Reshaping an antibody Fv against a bacterial glutaredoxin

Target glutaredoxin: MSQAKIIIYTKNNCPYCVKAKHLLTMKNVAFEEIDTTGNDELRLKLVEMSGGRKTVPQIFINDVCYGGFDDIYKLDQEGKLDVLWDM

Starting Fv: VH: EVQLVESGGGVVQPGRSLRLSCAASGFTFSNYYMHWVRQAPGKGLEWVAVIGAGYGIKYYADSVKGRFTISRDNSKSTLYLQMNNLRAEDTAVYYCARETSSENDPESDSSSSGLYWGQGTLVTVSS VL: QSVLTQPPSVSAAPGQKVTISCSGSSSNIGVFGASWYQQLPGTAPKLLIYDNNKRPSGIPDRFSGSKSGTSATLGITGLQTGDEADYYCGTDDLSTLTWVFGGGTKLTVL

A model of the two together, with the target as the first chain:
């Protein structure tokens, strides 16, 4: 039984961060949250890591960026999200 | 300033179809979740549907599910509501609404969203 | 039944203060708080308060909002006859990913 590495980057005052974490919680998967609030250096690093995405949340699964809430929600609707943590 | 202008309302018979449009201006349309909300004469507000910013996340109220389709054309800054198999209980003023917050706006600093509203378009379903 | 509960009506005299309550749950107001809308007779709803206590440009500071637990409150001070309207609370719901409204409160200024 292996556990995918799931990291979500968030900030305070972010309703889509709340929704993304809720989706992961409903999937019963463990994840690490990294709070970027007030950390401009980390936010700039996150832009580079995500391939140019300037916003939060950003969800990484096994070191691959899958985007924000809209992106992982779309994957879930297409039946493509759960397979990512079976790796 | 956010502006939302609905059109396409009218009088139709039960079982027929209508397509509503909402022309948006004063903001980057593709960044925002958009909603339809309706209000039957003398009644309160009833949420109808939501569409997400870029990927077509779509949710519907149970009362319209399977009959209504929300869609958008980001190149025209236009929101749509396709209403099929209309019933008398669908008679209402239909409002286009935009959320105040956006996942795609890095300057958003809000714990929750509100809604900005258009003026509405009246749909009457009667024989 | 409305997901959010508001009193059906409230009344007060010009110059007085009134509050309008909105009761929700841990999946809606408890997470997101509420926004508030004024609907004058024959008009579209207008955003008064969003993000619990923020006012859009053009809304006077005699309108205020707050949240406590799973409830939200709209406050209106210095009541004017032009404030006579229906008032709705609304919010996002985390469990359904839908938007929900209260049933509305009719404010009468006597």
């Amino acid at each position: 039984m292996s556990q995918a590495k799931i990291i979500i980057y968030t900030k305070n005052n972010c309703p889509y961060c709340v929704k993304a974490k809720h989706l992961l919680t409903m999937k019963n998967v463990a994840f690490e949250e990294i709070d970027t609030t007030g950390n401009d250096e980390l936010r700039l690093k996150l832009v580079e890591m995500s391939g140019g995405r300037k916003t939060v949340p950003q969800i990484f699964i096994n070191d691959v960026c899958y985007g924000g809430f809209d992106d992982i929600y779309k994957l879930d609707q297409e039946g493509k999200l759960d397979v990512l943590w079976d790796m | 300033e956010v502006q939302l202008v609905e059109s396409g309302g009218g009088v139709v018979q039960p079982g027929r179809s209508l397509r509503l449009s909402c022309a948006a201006s004063g903001f980057t349309f593709s960044n925002y979740y958009m909603h339809w909300v309706r209000q039957a004469p003398g009644k309160g507000l009833e949420w109808v549907a939501v569409i997400g910013a870029g990927y077509g996340i779509k949710y519907y109220a149970d009362s319209v599910k399977g009959r209504f389709t929300i869609s958008r054309d980001n190149s025209k800054s236009t929101l749509y509501l396709q209403m099929n198999n209309l019933r008398a209980e669908d008679t209402a003023v239909y409002y286009c609404a935009r959320e105040t917050s956006s996942e795609n706006d890095p300057e958003s600093d809000s714990s929750s969203s509100g809604l900005y509203w258009g003026q509405g378009t009246l749909v009457t379903v009667s024989s | 039944q409305s997901v959010l509960t508001q009193p059906p009506s409230v009344s007060a005299a010009p110059g007085q203060k009134v509050t309008i309550s909105c009761s929700g749950s841990s999946s809606n107001i408890g997470v997101f708080g509420a926004s508030w809308y004024q609907q004058l007779p024959g008009t579209a709803p207008k955003l008064l308060i969003y993000d619990n206590n923020k006012r859009p440009s053009g809304i006077p500071d005699r309108f205020s909002g707050s949240k406590s637990g799973t409830s939200a409150t709209l406050g209106i001070t210095g009541l004017q006859t032009g404030d006579e309207a229906d008032y709705y609370c609304g919010t996002d719901d985390l469990s359904t990913l839908t938007w929900v409204f209260g049933g509305g409160t009719k404010l009468t200024v006597l």

The starting site lies mostly on target helices. Heavy Tyr33 and heavy Glu103 gather around target Tyr16 and Asp70, while the light chain covers target Val18, Lys19 and His22. Binder residues are marked heavy or light and numbered sequentially along each chain; unmarked residues are the target's. Every structure and outcome here is computed, not measured. Each trial makes its swaps in the template, the best design so far.

Problem: Does heavy Y55F + light L94F raise, lower or preserve predicted binding?

Solution: It lowers predicted binding, so the template stays. Without its hydroxyl, heavy Phe55 loses the hydrogen bond to Asp71. Light Phe94 keeps His22 but leaves Val18 and Lys19 for Leu23. Either change could be responsible.

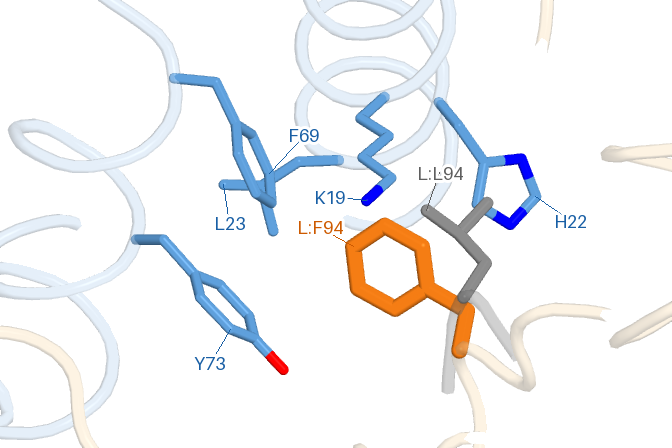
Light L94F near target Lys19, His22 and Leu23, with the old binder laid onto the new pose, the old side chain gray, the new orange and target residues blue. Here and below, any dashes link polar atoms that lie close in one sampled model; the text counts only contacts that most of the models share.

Problem: Would you expect heavy D105P + light S95P to loosen the binder's hold?

Solution: Yes, the modelled hold loosens, and both swaps are dropped. Heavy Asp105 only grazes Thr55 and light Ser95 has no lasting contact, yet the variant cannot be placed reliably on the target. Proline restricts the backbone, so it may distort either loop.

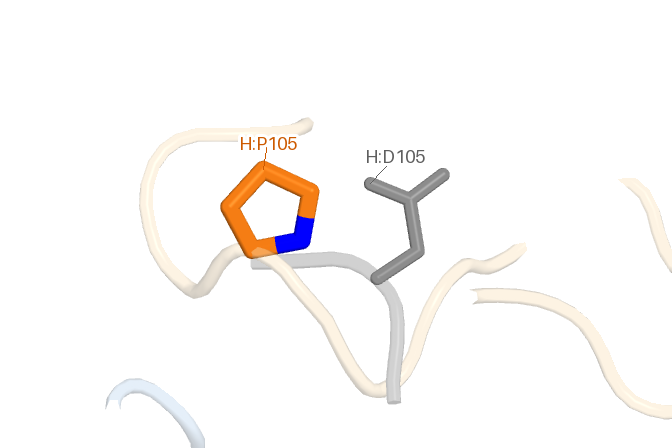
Heavy D105P, with no target residue near enough to draw.

Problem: With heavy N104Y + heavy S108D, would the modelled binder hold on more firmly?

Solution: Yes, far more firmly by prediction, and this becomes the template. Where heavy Asn104 merely brushes Thr55, the longer tyrosine hydrogen-bonds to Asp70. Heavy Asp108 adds a backbone hydrogen bond to Lys11 from a previously idle position. Both bonds plausibly help.

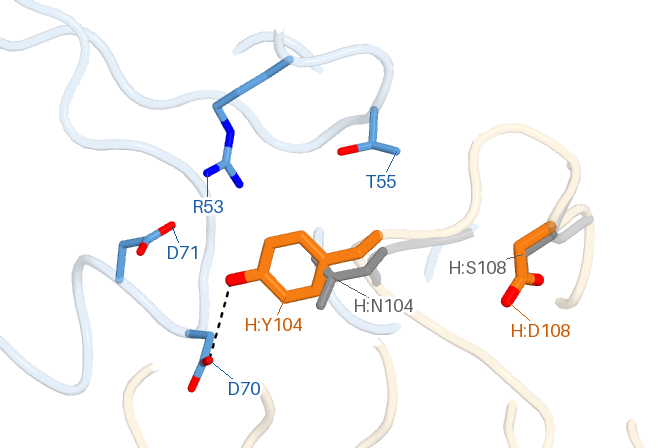
Heavy N104Y + heavy S108D with target Arg53, Thr55, Asp70 and Asp71.

Problem: Would one expect heavy E103N + heavy D105Q to bind less well than the template?

Solution: Yes, much weaker binding is predicted, and neither swap is kept. Heavy Glu103 lies against Tyr16, Pro57, Gly68 and Phe69 and hydrogen-bonds to the backbone of Phe69 and Asp70. Asparagine makes only a backbone-to-backbone bond with Val56. The pose shifts, heavy Tyr104 loses its bond to Asp70, and heavy Gln105 makes no stable contact. The glutamate looks like an anchor for its loop.

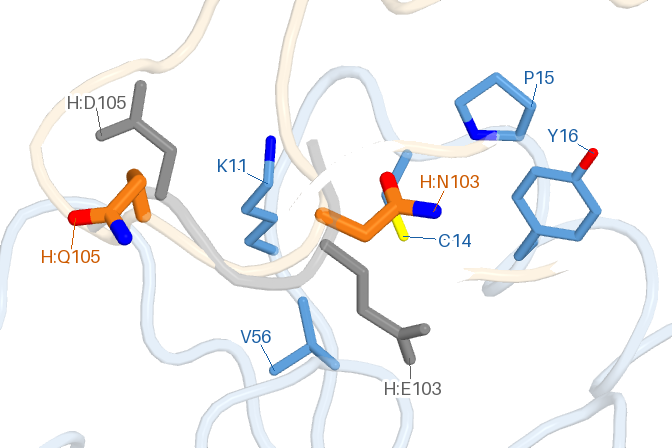
Heavy E103N + heavy D105Q near target Cys14, Tyr16 and Val56, with the old binder laid onto the new pose.

Problem: How would heavy Y55F + light L94N change the interaction?

Solution: It is predicted to weaken it greatly, so the template stands. In the template, heavy Tyr55 rests on Asp71 and Lys74, and light Leu94 on Val18, Lys19 and His22. A small polar asparagine probably covers the latter patch poorly, but there is no trustworthy pose to check.

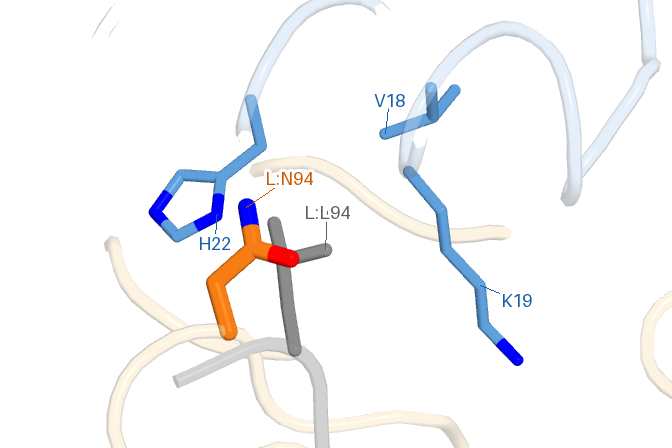
Light L94N with target Val18, Lys19 and His22.

Problem: Does heavy G52W + heavy P106E raise, lower or preserve predicted binding?

Solution: It raises predicted binding, and both swaps enter the template. Heavy Gly52 hardly reaches Asp70, whereas tryptophan spreads over Phe69, Asp70 and Tyr73, although heavy Ile57 gives up Asp70. Heavy Glu106 keeps proline's contact with Lys54, now with a complementary charge, and loses Thr55. Filling space beside two target rings seems the likelier gain, though neither swap is tested alone.

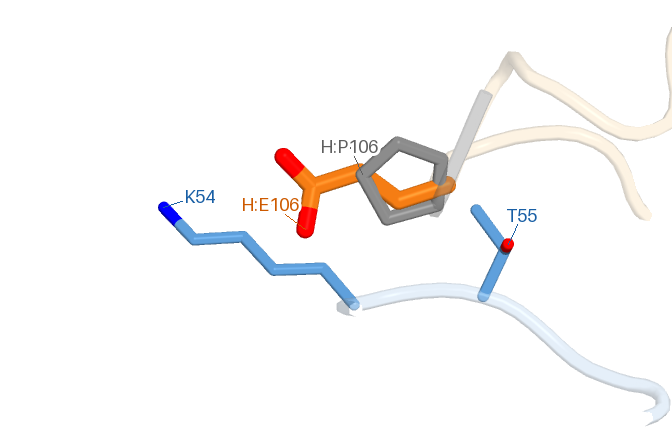
Heavy P106E with target Lys54 and Thr55.

Problem: Would you expect heavy E106Y + light L97V to loosen the hold?

Solution: Yes, the computed hold loosens, and the pair is discarded. Light Leu97 touches Lys19, Phe69 and Tyr73, and valine appears too short to reach them. Heavy Tyr106 still meets Lys54 but offers it no negative charge.

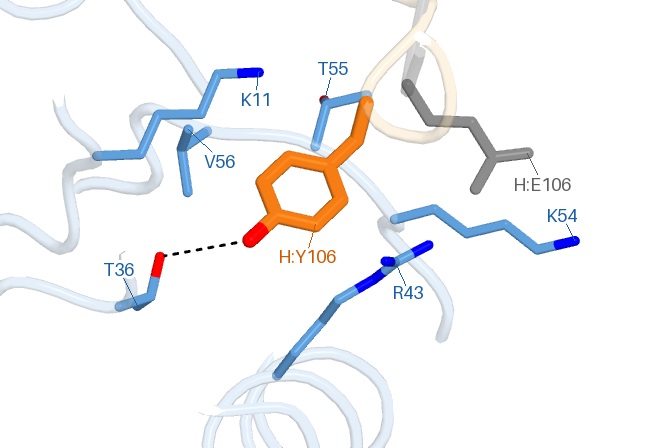
Heavy E106Y with target residues including Lys54, Thr55 and Val56.

Problem: With heavy Y55N + heavy E103D, would the modelled binder grip more firmly?

Solution: No, the predicted grip is much weaker, and the template is unchanged. Heavy Asp103 keeps the charge but loses Pro57, Gly68 and the bonds to the Phe69 and Asp70 backbone, suggesting that glutamate's extra carbon supplies needed reach. Heavy Asn55 bonds to the Asp70 backbone but gives up tyrosine's packing and its bond to Asp71.

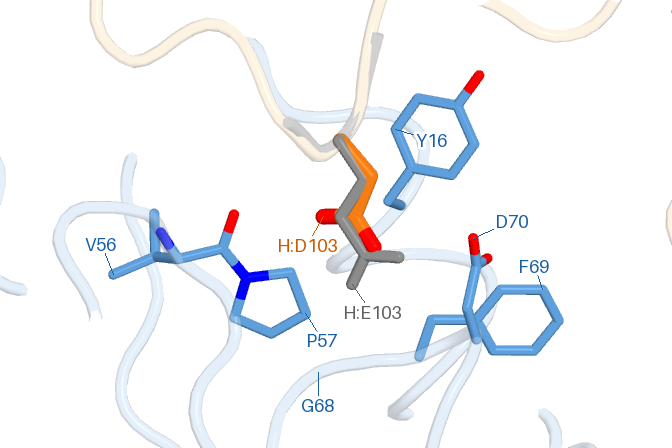
Heavy E103D with target Tyr16, Pro57, Gly68, Phe69 and Asp70.

Problem: Would one expect heavy E103I + heavy D105T to bind less well than the template?

Solution: Yes, far weaker binding is expected, and both swaps are set aside. No dependable pose emerges. Isoleucine's side chain cannot accept the hydrogen bonds that heavy Glu103 takes from the target backbone, which probably matters more than the faint touch of heavy Asp105 on Thr55.

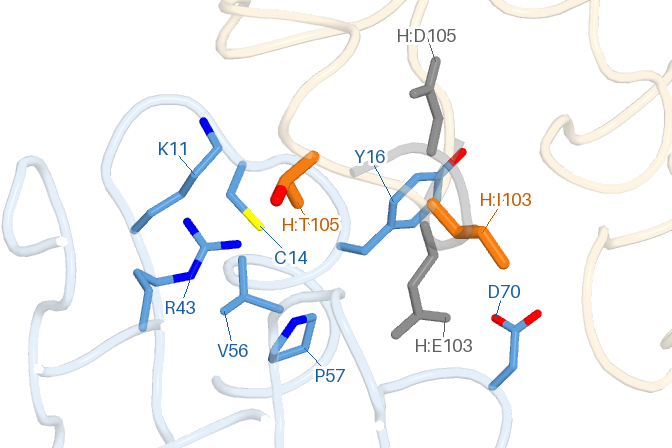
Heavy E103I + heavy D105T with target residues including Tyr16, Val56, Pro57 and Asp70.

Problem: How would heavy Y104F + light L94F change the interaction?

Solution: It would weaken it sharply in the model, so neither swap stays. Lacking the hydroxyl, heavy Phe104 loses the hydrogen bond to Asp70 and only skims that residue. Light Phe94 retains Val18 and His22 but again misses Lys19. The blame may be shared.

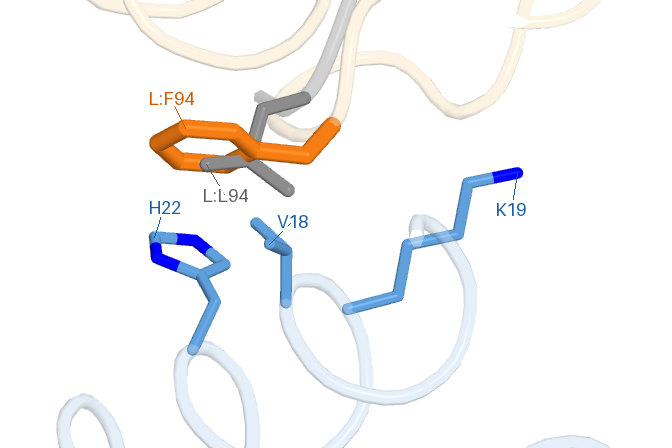
Light L94F with target Val18, Lys19 and His22.

Problem: Does heavy S101I + light D92W raise, lower or preserve predicted binding?

Solution: It lowers predicted binding greatly, and the template remains. Heavy Ile101 sits more fully on Pro15 and Tyr16 than serine does, but light Trp92 replaces a salt bridge to Lys19 with simple packing. Contacts also vanish between heavy Glu103 and Pro57, light Leu94 and Val18, and light Leu97 and Lys19. Added bulk apparently cannot repay these losses.

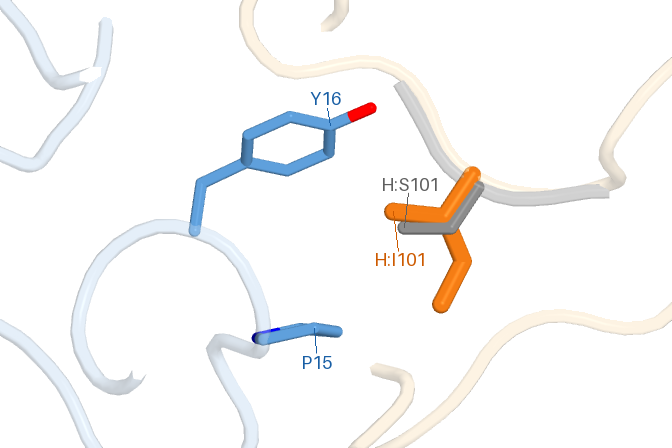
Heavy S101I with target Pro15 and Tyr16.

Problem: Would you expect heavy D109Q + heavy S111R to loosen the hold?

Solution: Yes, it is expected to loosen, and the swaps are dropped. Heavy Asp109 forms a salt bridge with Lys11, and both it and heavy Ser111 hydrogen-bond to Asn13. Neutral glutamine turns to Thr55 and Val56, while arginine scarcely meets Asn13 and Pro15. The original polar network seems worth more.

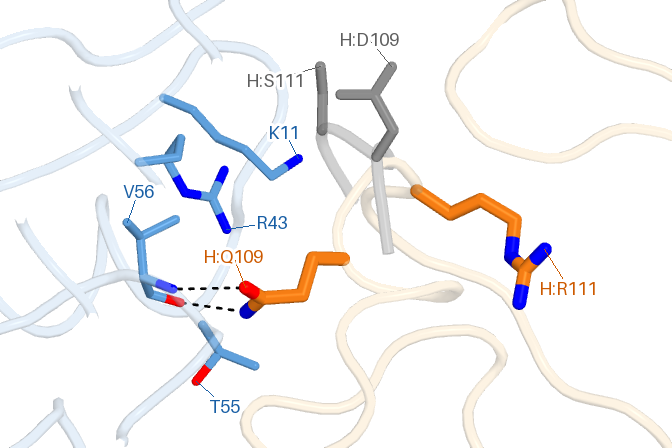
Heavy D109Q + heavy S111R near target Lys11, Thr55 and Val56, with the old binder laid onto the new pose.

Problem: With heavy G114S + light L94I, would the modelled binder hold on more firmly?

Solution: Yes, more firmly by prediction, making this the template. Light Ile94 covers Val18, Lys19 and His22 just as leucine does, and heavy position 114 has no lasting target contact either way. The contacts do not explain the gain.

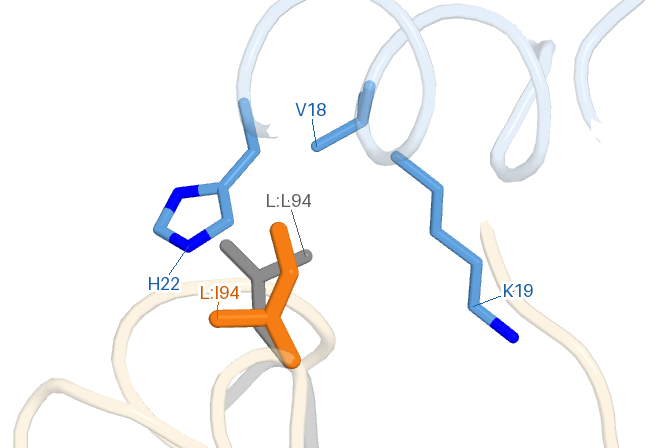
Light L94I with target Val18, Lys19 and His22.

Problem: Would one expect heavy D109G + light L97Y to bind less well than the template?

Solution: Yes, weaker binding is predicted, and the template is retained. Light Tyr97 meets Phe69 and Tyr73 as leucine does. Heavy Gly109 forfeits the Lys11 salt bridge and the Asn13 contact, and heavy Ser110 loses its backbone bond to Cys14. A new salt bridge from heavy Glu106 to Lys54 and a bond from heavy Ser111 to Asn13 apparently fail to compensate.

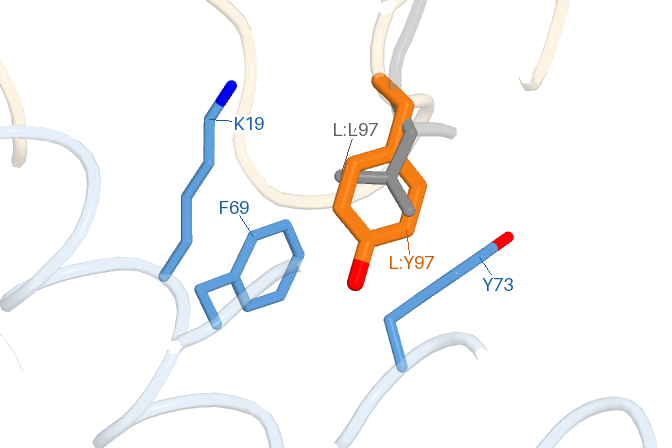
Light L97Y with target Lys19, Phe69 and Tyr73.

Problem: How would heavy E103L + heavy S111L change the interaction?

Solution: It is predicted to weaken it severely, and neither swap is adopted. Heavy Leu103 touches Tyr16 and Asp70 but makes none of glutamate's hydrogen bonds, and heavy Tyr104 leaves Asp70 for Thr55. Heavy position 111 stays marginal, so the missing glutamate is the likelier cause.

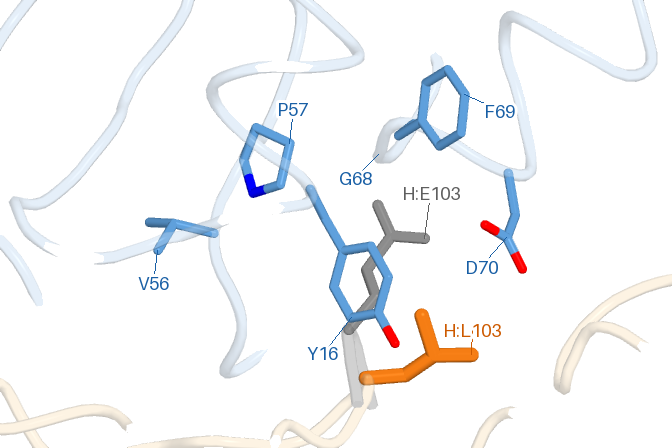
Heavy E103L with target Tyr16, Pro57, Gly68, Phe69 and Asp70.

The best design carries G52W + N104Y + P106E + S108D + G114S in the heavy chain and L94I in the light. It is predicted to bind far better than the start, with a confidently modelled interface.

Final Fv: VH: EVQLVESGGGVVQPGRSLRLSCAASGFTFSNYYMHWVRQAPGKGLEWVAVIWAGYGIKYYADSVKGRFTISRDNSKSTLYLQMNNLRAEDTAVYYCARETSSEYDEEDDSSSSSLYWGQGTLVTVSS VL: QSVLTQPPSVSAAPGQKVTISCSGSSSNIGVFGASWYQQLPGTAPKLLIYDNNKRPSGIPDRFSGSKSGTSATLGITGLQTGDEADYYCGTDDISTLTWVFGGGTKLTVL

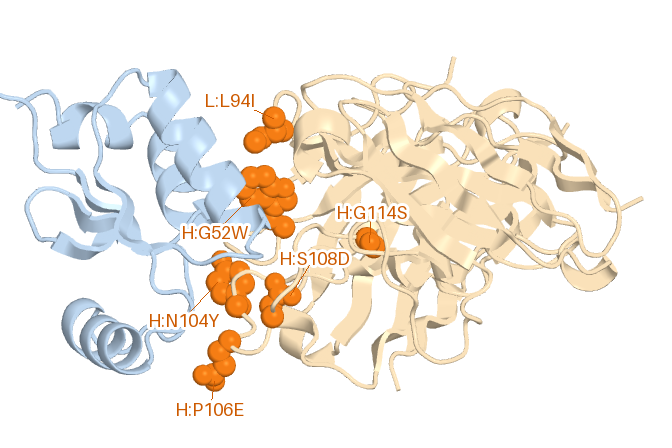
The final complex, with the target pale blue, the binder pale orange and side chains that differ from the start as orange spheres.

The predictions most consistently favor glutamate at heavy 103, long enough to lie against Tyr16 and bond to the backbone of Phe69 and Asp70. Nearby, they favor tyrosines at heavy 33, 55 and 104 that hydrogen-bond to Asp70 or Asp71, and a large aromatic at heavy 52 against Phe69 and Tyr73. Target Lys11 and Lys19 suit acidic partners at heavy 109 and light 92. The larger branched hydrophobic side chains suit the helical surface, with isoleucine at light 94 and leucine at light 97.

Because the swaps come in pairs, each preference is an inference. With that caution, the predictions argue against shortening or neutralizing heavy Glu103, removing bonding tyrosine hydroxyls, giving up those two salt bridges, placing an aromatic or polar residue at light 94, and introducing prolines at heavy 105 and light 95 together.